The starting design was an antibody Fv, a pair of heavy and light variable domains, placed against Immunity protein 50 from the Chryseobacterium group.

Target sequence: MEASELRLNNLLMYEDSIVPIIGMENNDESVIVKINSLTSVDYKKLKPIALTAEWFSRLGFKEAYRSKSRVRFDLPNYCRYDFDLDSNKILQGFLFFGNYIKCNYLHQLQNIYFTLTGEELKIEPAISAVPKVQITLS

Starting design: VH: QVQLVQSGAEVKKPGASVKVSCKAFGYTSNNYAIHWVRQAPGQGLEWVGWIFMVGGITNYAQKFQGRVTMTRDTSISTAYMELSRLRSDDTAVYYCARQELFATYIDIWGQGTMVTVSS VL: DIQMTQSPSSVSASVGDRVTIACRASESISYNLNWYQQRPGKAPQLLIYAANNLESGVPSRFSGSGSGTDFTLTINSLQPEDFATYYCQQSGKNPYTFGGGTKLEIK

A model of the two together, with the target as the first chain:
């Protein structure tokens, strides 16, 4: 995970907690990420969150179909993702107008959506749990 | 119900330009692209290009580069295709067609606009 | 650009027949192949996406198969409304390209 991939509001794992980026600062040696009003950490202490079908459900997508190698997620405002799956059913990425976009992690999906629509994906933060904990979108 | 409605038929002389409109109804976001695809009489489908409704980024087929301009007005959900320096072999039905931003297919087509280029 | 070759260019058939239309890509496009139906005087309509998925409202007599470079559209028990031109279109690589079409005519 490169610091250049990170943007405000990205959700990452810090220790066992999901945290948002609320500030970023470059200090010649590294990128320092503010994760709440009191805490800043080196970006290297953050881990990406694996993108799963459960995360799509939490983001308000509906699973429209599934095969051995593809799954489609529909967002209520007519956004649809057709993801490739590997042999272990892990999400790999999707085609965007004939260009393959690698998208394994939640922050990557957030950034792609923001770049193309100008809007932030609405996610309620999970508390204290590993990525498998249910998060309710509001 | 989502629909694309195109402007009416045009008759043009060689060397002129034509501008075709494509208005979307029943779709509440700008998260789609409009493709333009033409079909000469008795011929197959030929892709002209696409425009993203968000941001207005365009991609043109090499054959049309320098002669086609695609624009849009998101306030009225309308895309436009302008083709300049018309030739008789530009005579075709011009379709607009929607692709949702993250889909891999075109799902809705306009009714088509006949453009006739004759001397 | 990826060249899409359809065969046959036309076929004559009767109501109730089974028809198979082939589409070949000049390089692998995985399953990123769509099929469109165009009835005479009408705009094309999406029939099948991602090689084998029927669009909503498309009758089950239509089916698609294939991956990589070789794809087929099959129409079982032809109905009068199926006499149309069929186009494949690849969405695996920019720019999108169409096959030359297959005209299905009543015998």
């Amino acid at each position: 995970m490169e610091a250049s991939e990170l943007r405000l509001n990205n959700l990452l794992m810090y220790e066992d907690s999901i945290v948002p980026i609320i500030g970023m600062e470059n200090n010649d040696e590294s990128v320092i990420v503010k994760i709440n009003s009191l805490t800043s950490v080196d970006y290297k202490k953050l881990k990406p969150i694996a993108l799963t079908a459960e995360w799509f459900s939490r983001l308000g997508f509906k699973e429209a179909y599934r095969s051995k190698s593809r799954v489609r997620f529909d967002l209520p405002n007519y956004c649809r993702y057709d993801f490739d799956l590997d042999s272990n059913k892990i999400l790999q990425g999707f085609l965007f107008f004939g260009n393959y976009i690698k998208c394994n992690y939640l922050h990557q999906l957030q950034n792609i959506y923001f770049t193309l629509t100008g809007e932030e994906l609405k996610i309620e933060p999970a508390i204290s749990a590993v990525p498998k904990v249910q998060i309710t979108l509001s | 119900q989502v629909q694309l409605v195109q402007s009416g038929a045009e008759v043009k002389k060689p060397g002129a330009s034509v501008k075709v409109s494509c208005k979307a109804f029943g779709y509440t976001s700008n998260n789609y692209a409009i493709h333009w695809v033409r079909q000469a009489p008795g011929q197959g489908l030929e892709w002209v290009g696409w425009i993203f409704m968000v941001g207005g980024i365009t991609n043109y087929a090499q054959k049309f580069q320098g002669r086609v301009t695609m624009t849009r007005d998101t306030s009225i959900s309308t895309a436009y295709m302008e083709l300049s320096r018309l030739r008789s072999d530009d005579t075709a039905v011009y379709y607009c067609a929607r692709q949702e931003l993250f889909a891999t297919y075109i799902d809705i087509w306009g009714q088509g606009t006949m453009v006739t280029v004759s001397s | 650009d990826i060249q899409m070759t359809q065969s046959p260019s036309s076929v004559s058939a009767s109501v109730g027949d089974r028809v198979t239309i082939a589409c070949r890509a000049s390089e692998s496009i995985s399953y990123n192949l769509n099929w469109y139906q165009q009835r005479p005087g009408k705009a094309p309509q999406l029939l099948i996406y991602a090689a084998n998925n029927l669009e909503s409202g498309v009758p089950s007599r239509f089916s698609g198969s294939g991956s990589g470079t070789d794809f087929t559209l099959t129409i079982n028990s032809l109905q009068p409304e199926d006499f149309a031109t069929y186009y494949c279109q690849q969405s695996g690589k920019n720019p999108y390209t169409f096959g030359g079409g297959t005209k299905l005519e009543i015998k």

All structures here were predicted, and every binding outcome was computed from them rather than measured. Numbering runs sequentially along each chain. Binder residues are marked heavy or light, and all others belong to the target.

Target Phe97, in a loop, was surrounded by heavy Ala33, heavy His35, heavy Trp50, heavy Phe52, heavy Gln99 and light Tyr96. From CDR-H3, heavy Leu101 touched Phe96, while heavy Phe102 reached both strand and helix residues. Polar contacts involved the target's Arg70, Arg72, Arg80 and Asp82, all on strands.

## Light Y96H

According to the prediction, the light Y96H variant bound worse than the starting design. The CDR-L3 tyrosine had rested against Phe97. Histidine is smaller and more polar, and may have suited that neighbour poorly, but the variant could not be placed reliably.

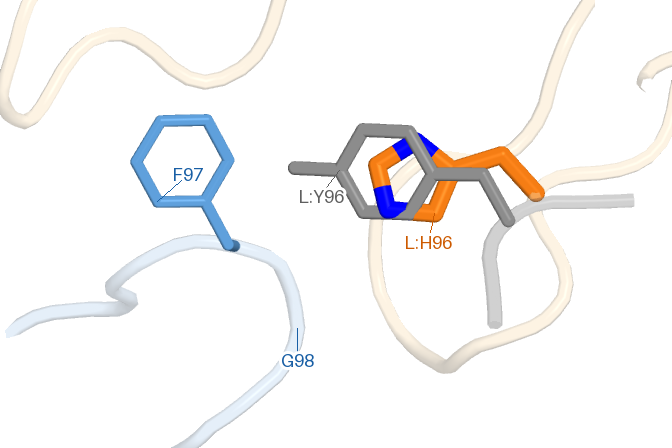
Light Y96H near Phe97 and Gly98, with the old side chain gray, the new one orange and target residues blue. Only one of the repeated predictions is pictured each time, with dashes for its possible hydrogen bonds; the description keeps to bonds found in a majority of the models.

## Light K93T

Light K93T was predicted to make the binder worse at holding the target. This CDR-L3 lysine had only grazed Gly98, and the variant's position was uncertain, so the contacts did not explain the loss.

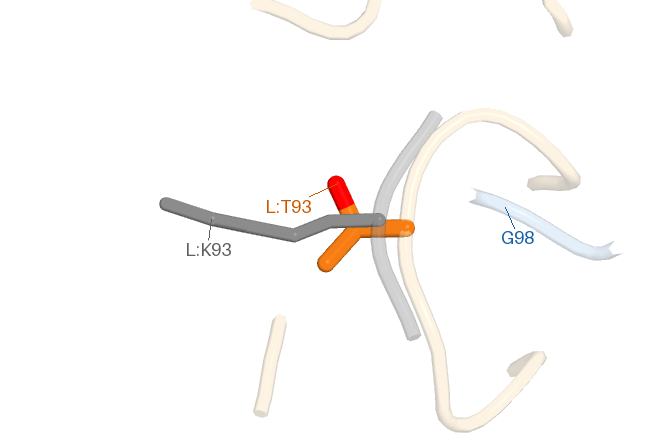
Light K93T beside target Gly98.

## Light K93P

With light K93P, the complex was expected to form less readily. No dependable arrangement emerged. Proline and threonine both restrict the backbone more than lysine does, so loop shape may have mattered more than the faint contact with Gly98.

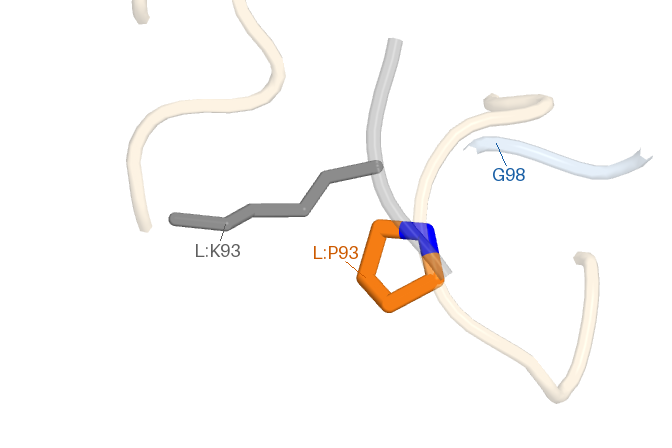
Light K93P beside target Gly98.

## Heavy F102L

The binder was modified through heavy F102L, and its predicted affinity fell. The phenylalanine had lain against Tyr81 and Phe94 on strands and helical Tyr113 and Leu116. The variant's contacts were unresolved, but leucine was plausibly too small to span this hydrophobic patch.

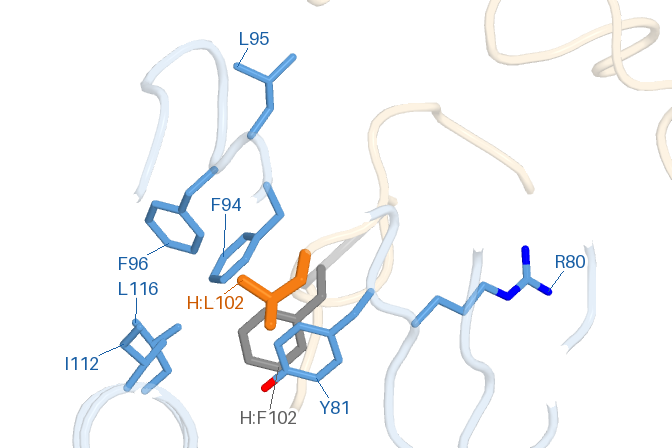
Heavy F102L among target Tyr81, Phe94, Ile112 and Leu116.

## Light Y96V

The light Y96V variant was predicted to bind about as well as the starting design, which remained the current lead. Valine gave up the contact with Phe97 and made no lasting replacement. That contact therefore seemed dispensable, and histidine's penalty may have come from its own polarity.

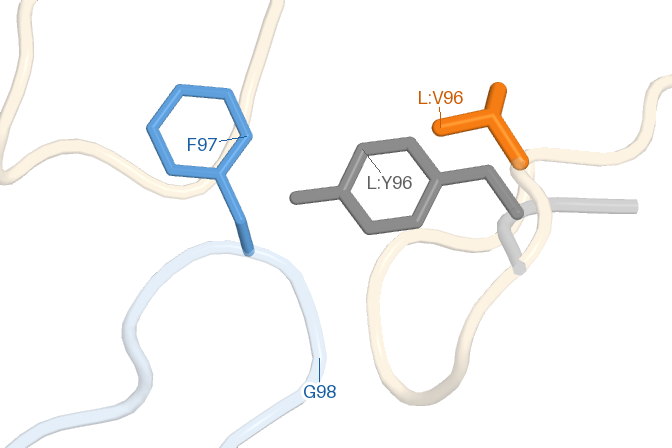
Light Y96V near target Phe97 and Gly98.

## Heavy F52V

In the prediction, heavy F52V weakened the binder's hold. This CDR-H2 ring had touched both Phe96 and Phe97. A short valine probably could not cover the pair, although no reliable structure was available to confirm it.

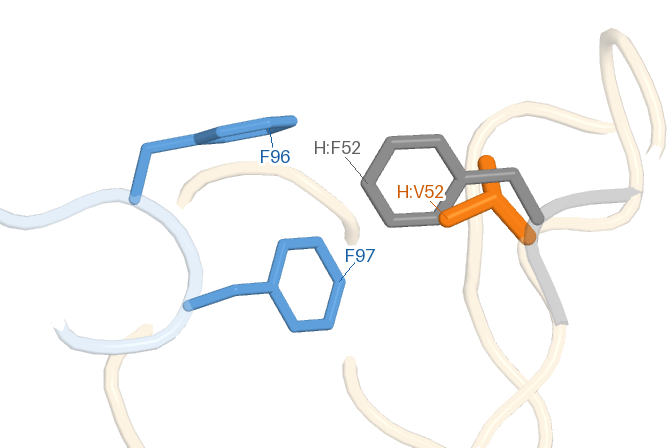
Heavy F52V near target Phe96 and Phe97.

## Heavy F52W

When the binder underwent heavy F52W, its complex was predicted to form less readily. The binding geometry was again uncertain. Since a smaller and a larger residue had both lost ground, the space beside Phe96 and Phe97 appeared selective for size or shape.

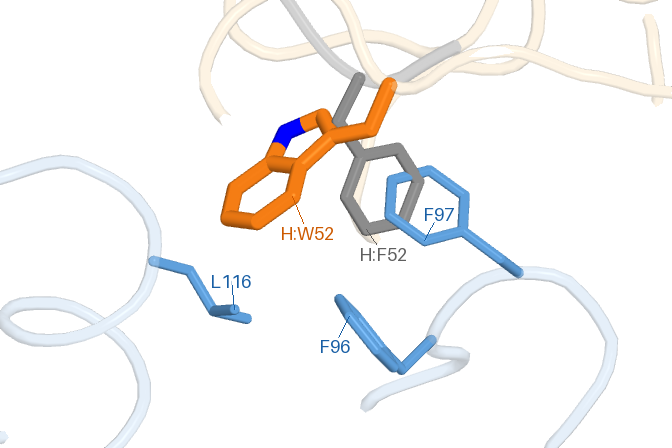
Heavy F52W near target Phe96, Phe97 and Leu116.

## Heavy Y105E

The change heavy Y105E raised predicted affinity greatly, and the variant became the current lead. The CDR-H3 tyrosine had hydrogen-bonded to Arg72 and Arg80, whereas glutamate formed salt bridges with both. Pairing a negative charge with these arginines apparently outweighed the nearby like charge of Asp82 and the loss of light Tyr49's hydrogen bond to Arg72.

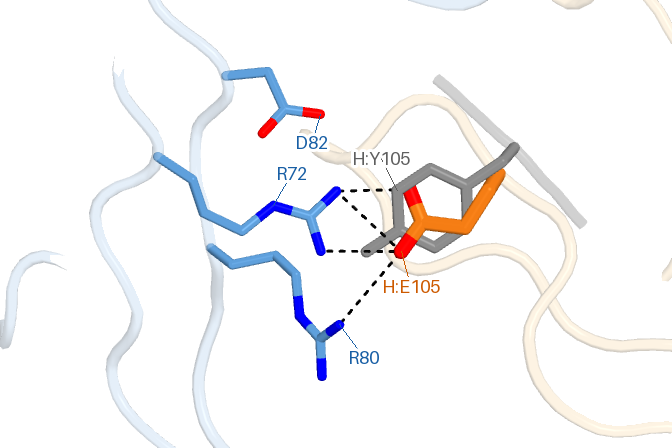
Heavy Y105E with target Arg72, Arg80 and Asp82.

## Heavy L101V

According to the prediction, the heavy L101V variant bound far worse than the current lead. Leucine had touched Phe96, and valine touched both Phe96 and Phe97. Heavy Thr104 lost its hydrogen bond to Asp82, but others formed nearby, so the contacts did not readily explain so large a drop.

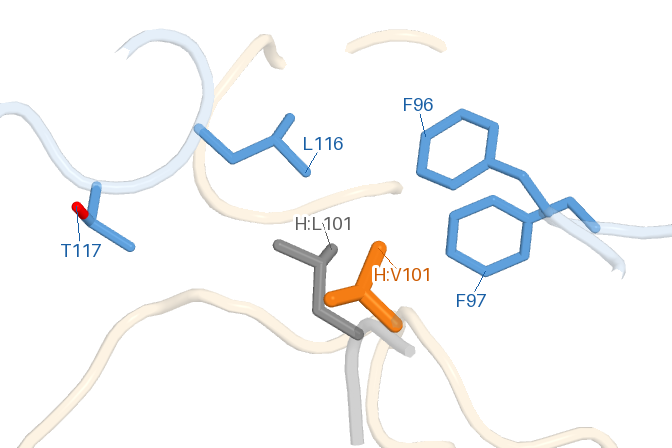
Heavy L101V with target Phe96, Phe97, Leu116 and Thr117.

## Heavy V54A

Heavy V54A was computed to make the binder far better at holding the target, and it joined heavy Y105E in the current lead. Both side chains touched helical Thr117 from CDR-H2. With alanine, heavy Trp50 hydrogen-bonded to the Phe97 backbone, heavy Phe52 reached Leu116 and heavy Ile57 met Phe96, although heavy Asn31 left Thr117 and heavy Phe102 left Tyr113. Removing bulk may have let the loop settle more closely.

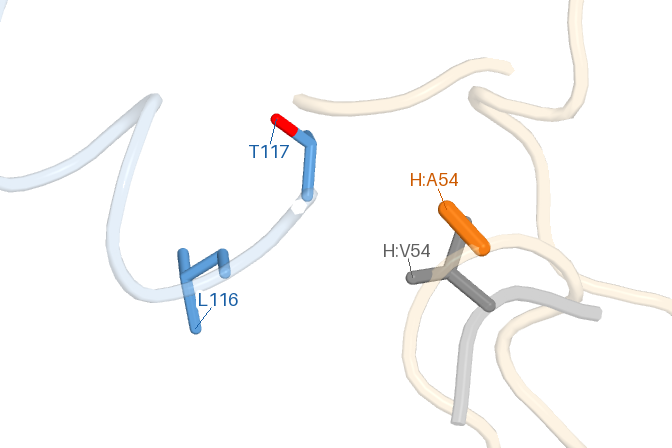
Heavy V54A beside target Leu116 and Thr117.

## Light N94Y

With light N94Y, the complex was expected to form far less readily. The CDR-L3 asparagine had hydrogen-bonded to the Phe97 backbone, while tyrosine merely brushed Phe97 and Gly98. The contacts gained with heavy V54A also vanished, suggesting that the bulky ring disturbed the fit of both chains.

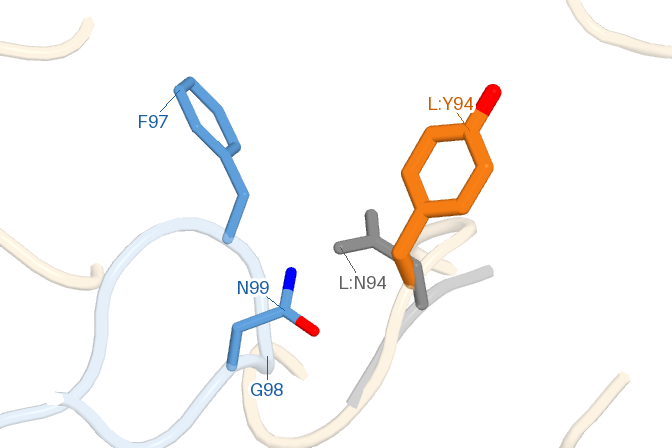
Light N94Y near target Phe97, Gly98 and Asn99.

## Heavy F52Y

The binder was modified through heavy F52Y, and its predicted affinity rose, so the change entered the current lead. Tyrosine kept the ring's contacts with Phe96, Phe97 and Leu116 and added a hydrogen bond to the Leu116 backbone. That bond probably supplied the gain, though contacts shifted elsewhere too, including lost hydrogen bonds to Tyr113 and the Arg80 backbone.

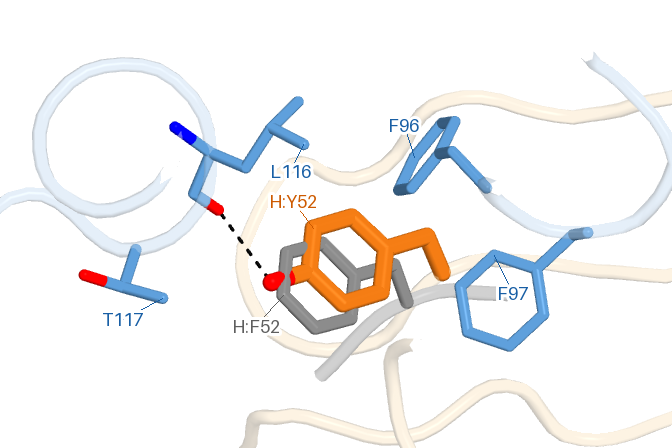
Heavy F52Y with target Phe96, Phe97, Leu116 and Thr117.

## Heavy Y52M

The heavy Y52M variant was predicted to bind worse than the current lead. Methionine retained Phe96 but lost Phe97 and Leu116, including the backbone hydrogen bond. A flexible hydrophobic chain seemed a poor substitute for the flat ring and its hydroxyl.

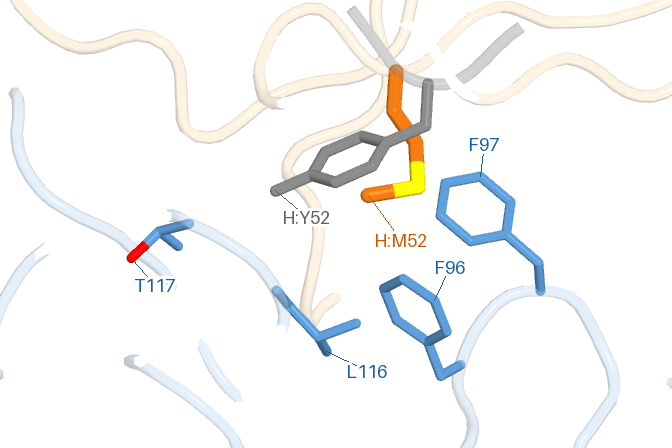
Heavy Y52M with target Phe96, Phe97, Leu116 and Thr117.

## Heavy L101W

In the prediction, heavy L101W left the binder far worse at holding the target. In the current lead, leucine nestled against both Phe96 and Phe97. Tryptophan may have overfilled that space, but its placement was too uncertain to tell.

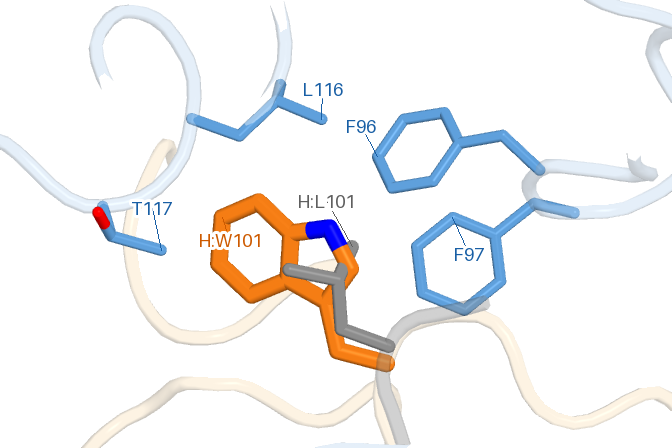
Heavy L101W near target Phe96, Phe97, Leu116 and Thr117.

## Heavy L101F

After heavy L101F, the complex was predicted to form much less readily. Phenylalanine kept Phe96, lost Phe97 and reached Tyr113, Leu116 and Thr117, while heavy Phe102 lost Ile112 and Leu116. The adjacent rings may have competed for the helical surface, so that one gained contacts at the other's expense.

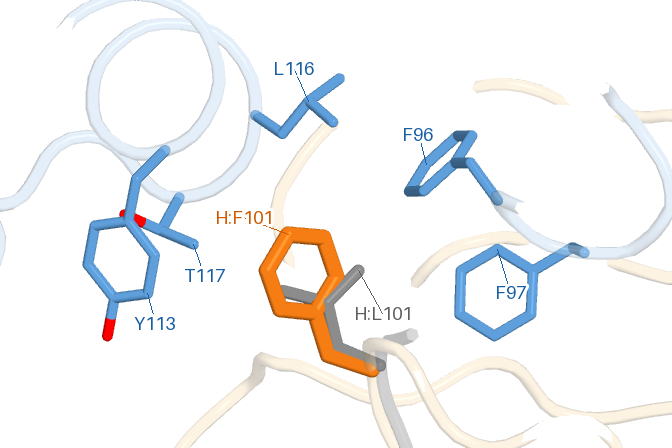
Heavy L101F among target Phe96, Phe97, Tyr113, Leu116 and Thr117.

## Heavy Q99W

The change heavy Q99W lowered computed affinity sharply. The CDR-H3 glutamine had lain against Phe97, whereas tryptophan found no stable target contact. Heavy Tyr52 and heavy Ile57 both lost Phe96, suggesting that the larger residue unsettled the surrounding fit.

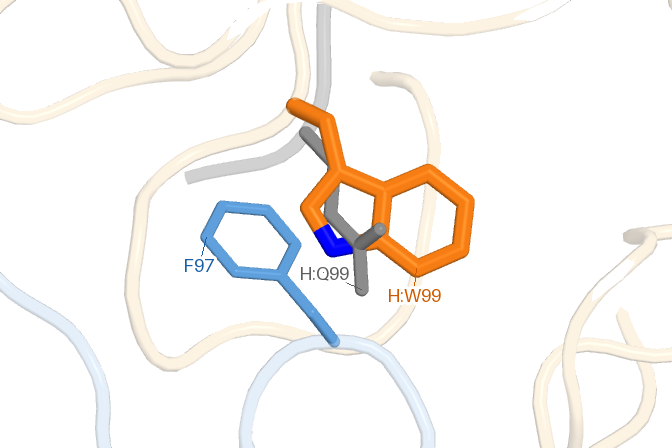
Heavy Q99W beside target Phe97.

## Heavy Q99V

According to the prediction, the heavy Q99V variant bound far worse than the current lead. Valine also failed to keep the contact with Phe97. Heavy Leu101 lost that ring too, and heavy Tyr52 and heavy Ile57 again parted from Phe96. Glutamine's slender reach or polar tip may have supported this cluster in a way neither replacement could.

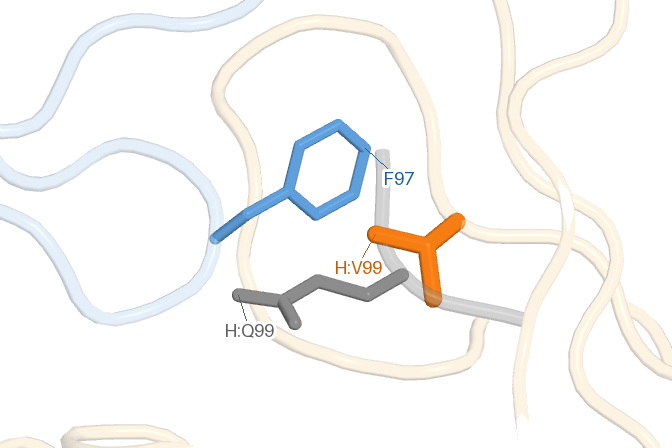
Heavy Q99V beside target Phe97.

## What the predictions favored

The best design of the series carried heavy F52Y/V54A/Y105E. It was predicted to bind far better than the start, with a confidently modelled interface.

Final design: VH: QVQLVQSGAEVKKPGASVKVSCKAFGYTSNNYAIHWVRQAPGQGLEWVGWIYMAGGITNYAQKFQGRVTMTRDTSISTAYMELSRLRSDDTAVYYCARQELFATEIDIWGQGTMVTVSS VL: DIQMTQSPSSVSASVGDRVTIACRASESISYNLNWYQQRPGKAPQLLIYAANNLESGVPSRFSGSGSGTDFTLTINSLQPEDFATYYCQQSGKNPYTFGGGTKLEIK

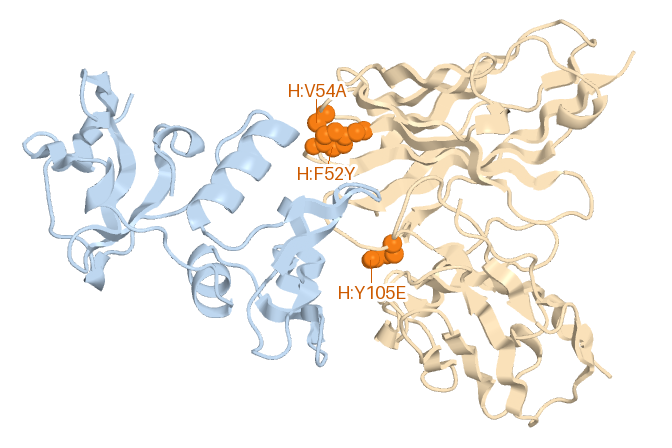
The final complex, with the target pale blue, the binder pale orange and side chains differing from the start as orange spheres.

The predictions favored a close fit around target Phe96 and Phe97, supplied by tyrosine at heavy 52, glutamine at heavy 99 and leucine at heavy 101. They preferred a small alanine at heavy 54 beside Thr117, and phenylalanine at heavy 102 across the hydrophobic strand and helix patch. Among polar contacts, they favored glutamate at heavy 105 for Arg72 and Arg80, and hydrogen bonds to the target backbone from heavy Tyr52 and light Asn94.

They disfavored valine and tryptophan alike at heavy 52, 99 and 101, along with methionine at heavy 52, phenylalanine at heavy 101 and leucine at heavy 102. Tyrosine at light 94 and threonine or proline at light 93 also fared poorly, while light 96 tolerated valine but not histidine. Overall, the modelled target rewarded negative charge at its arginine pair and closely sized side chains around its phenylalanines.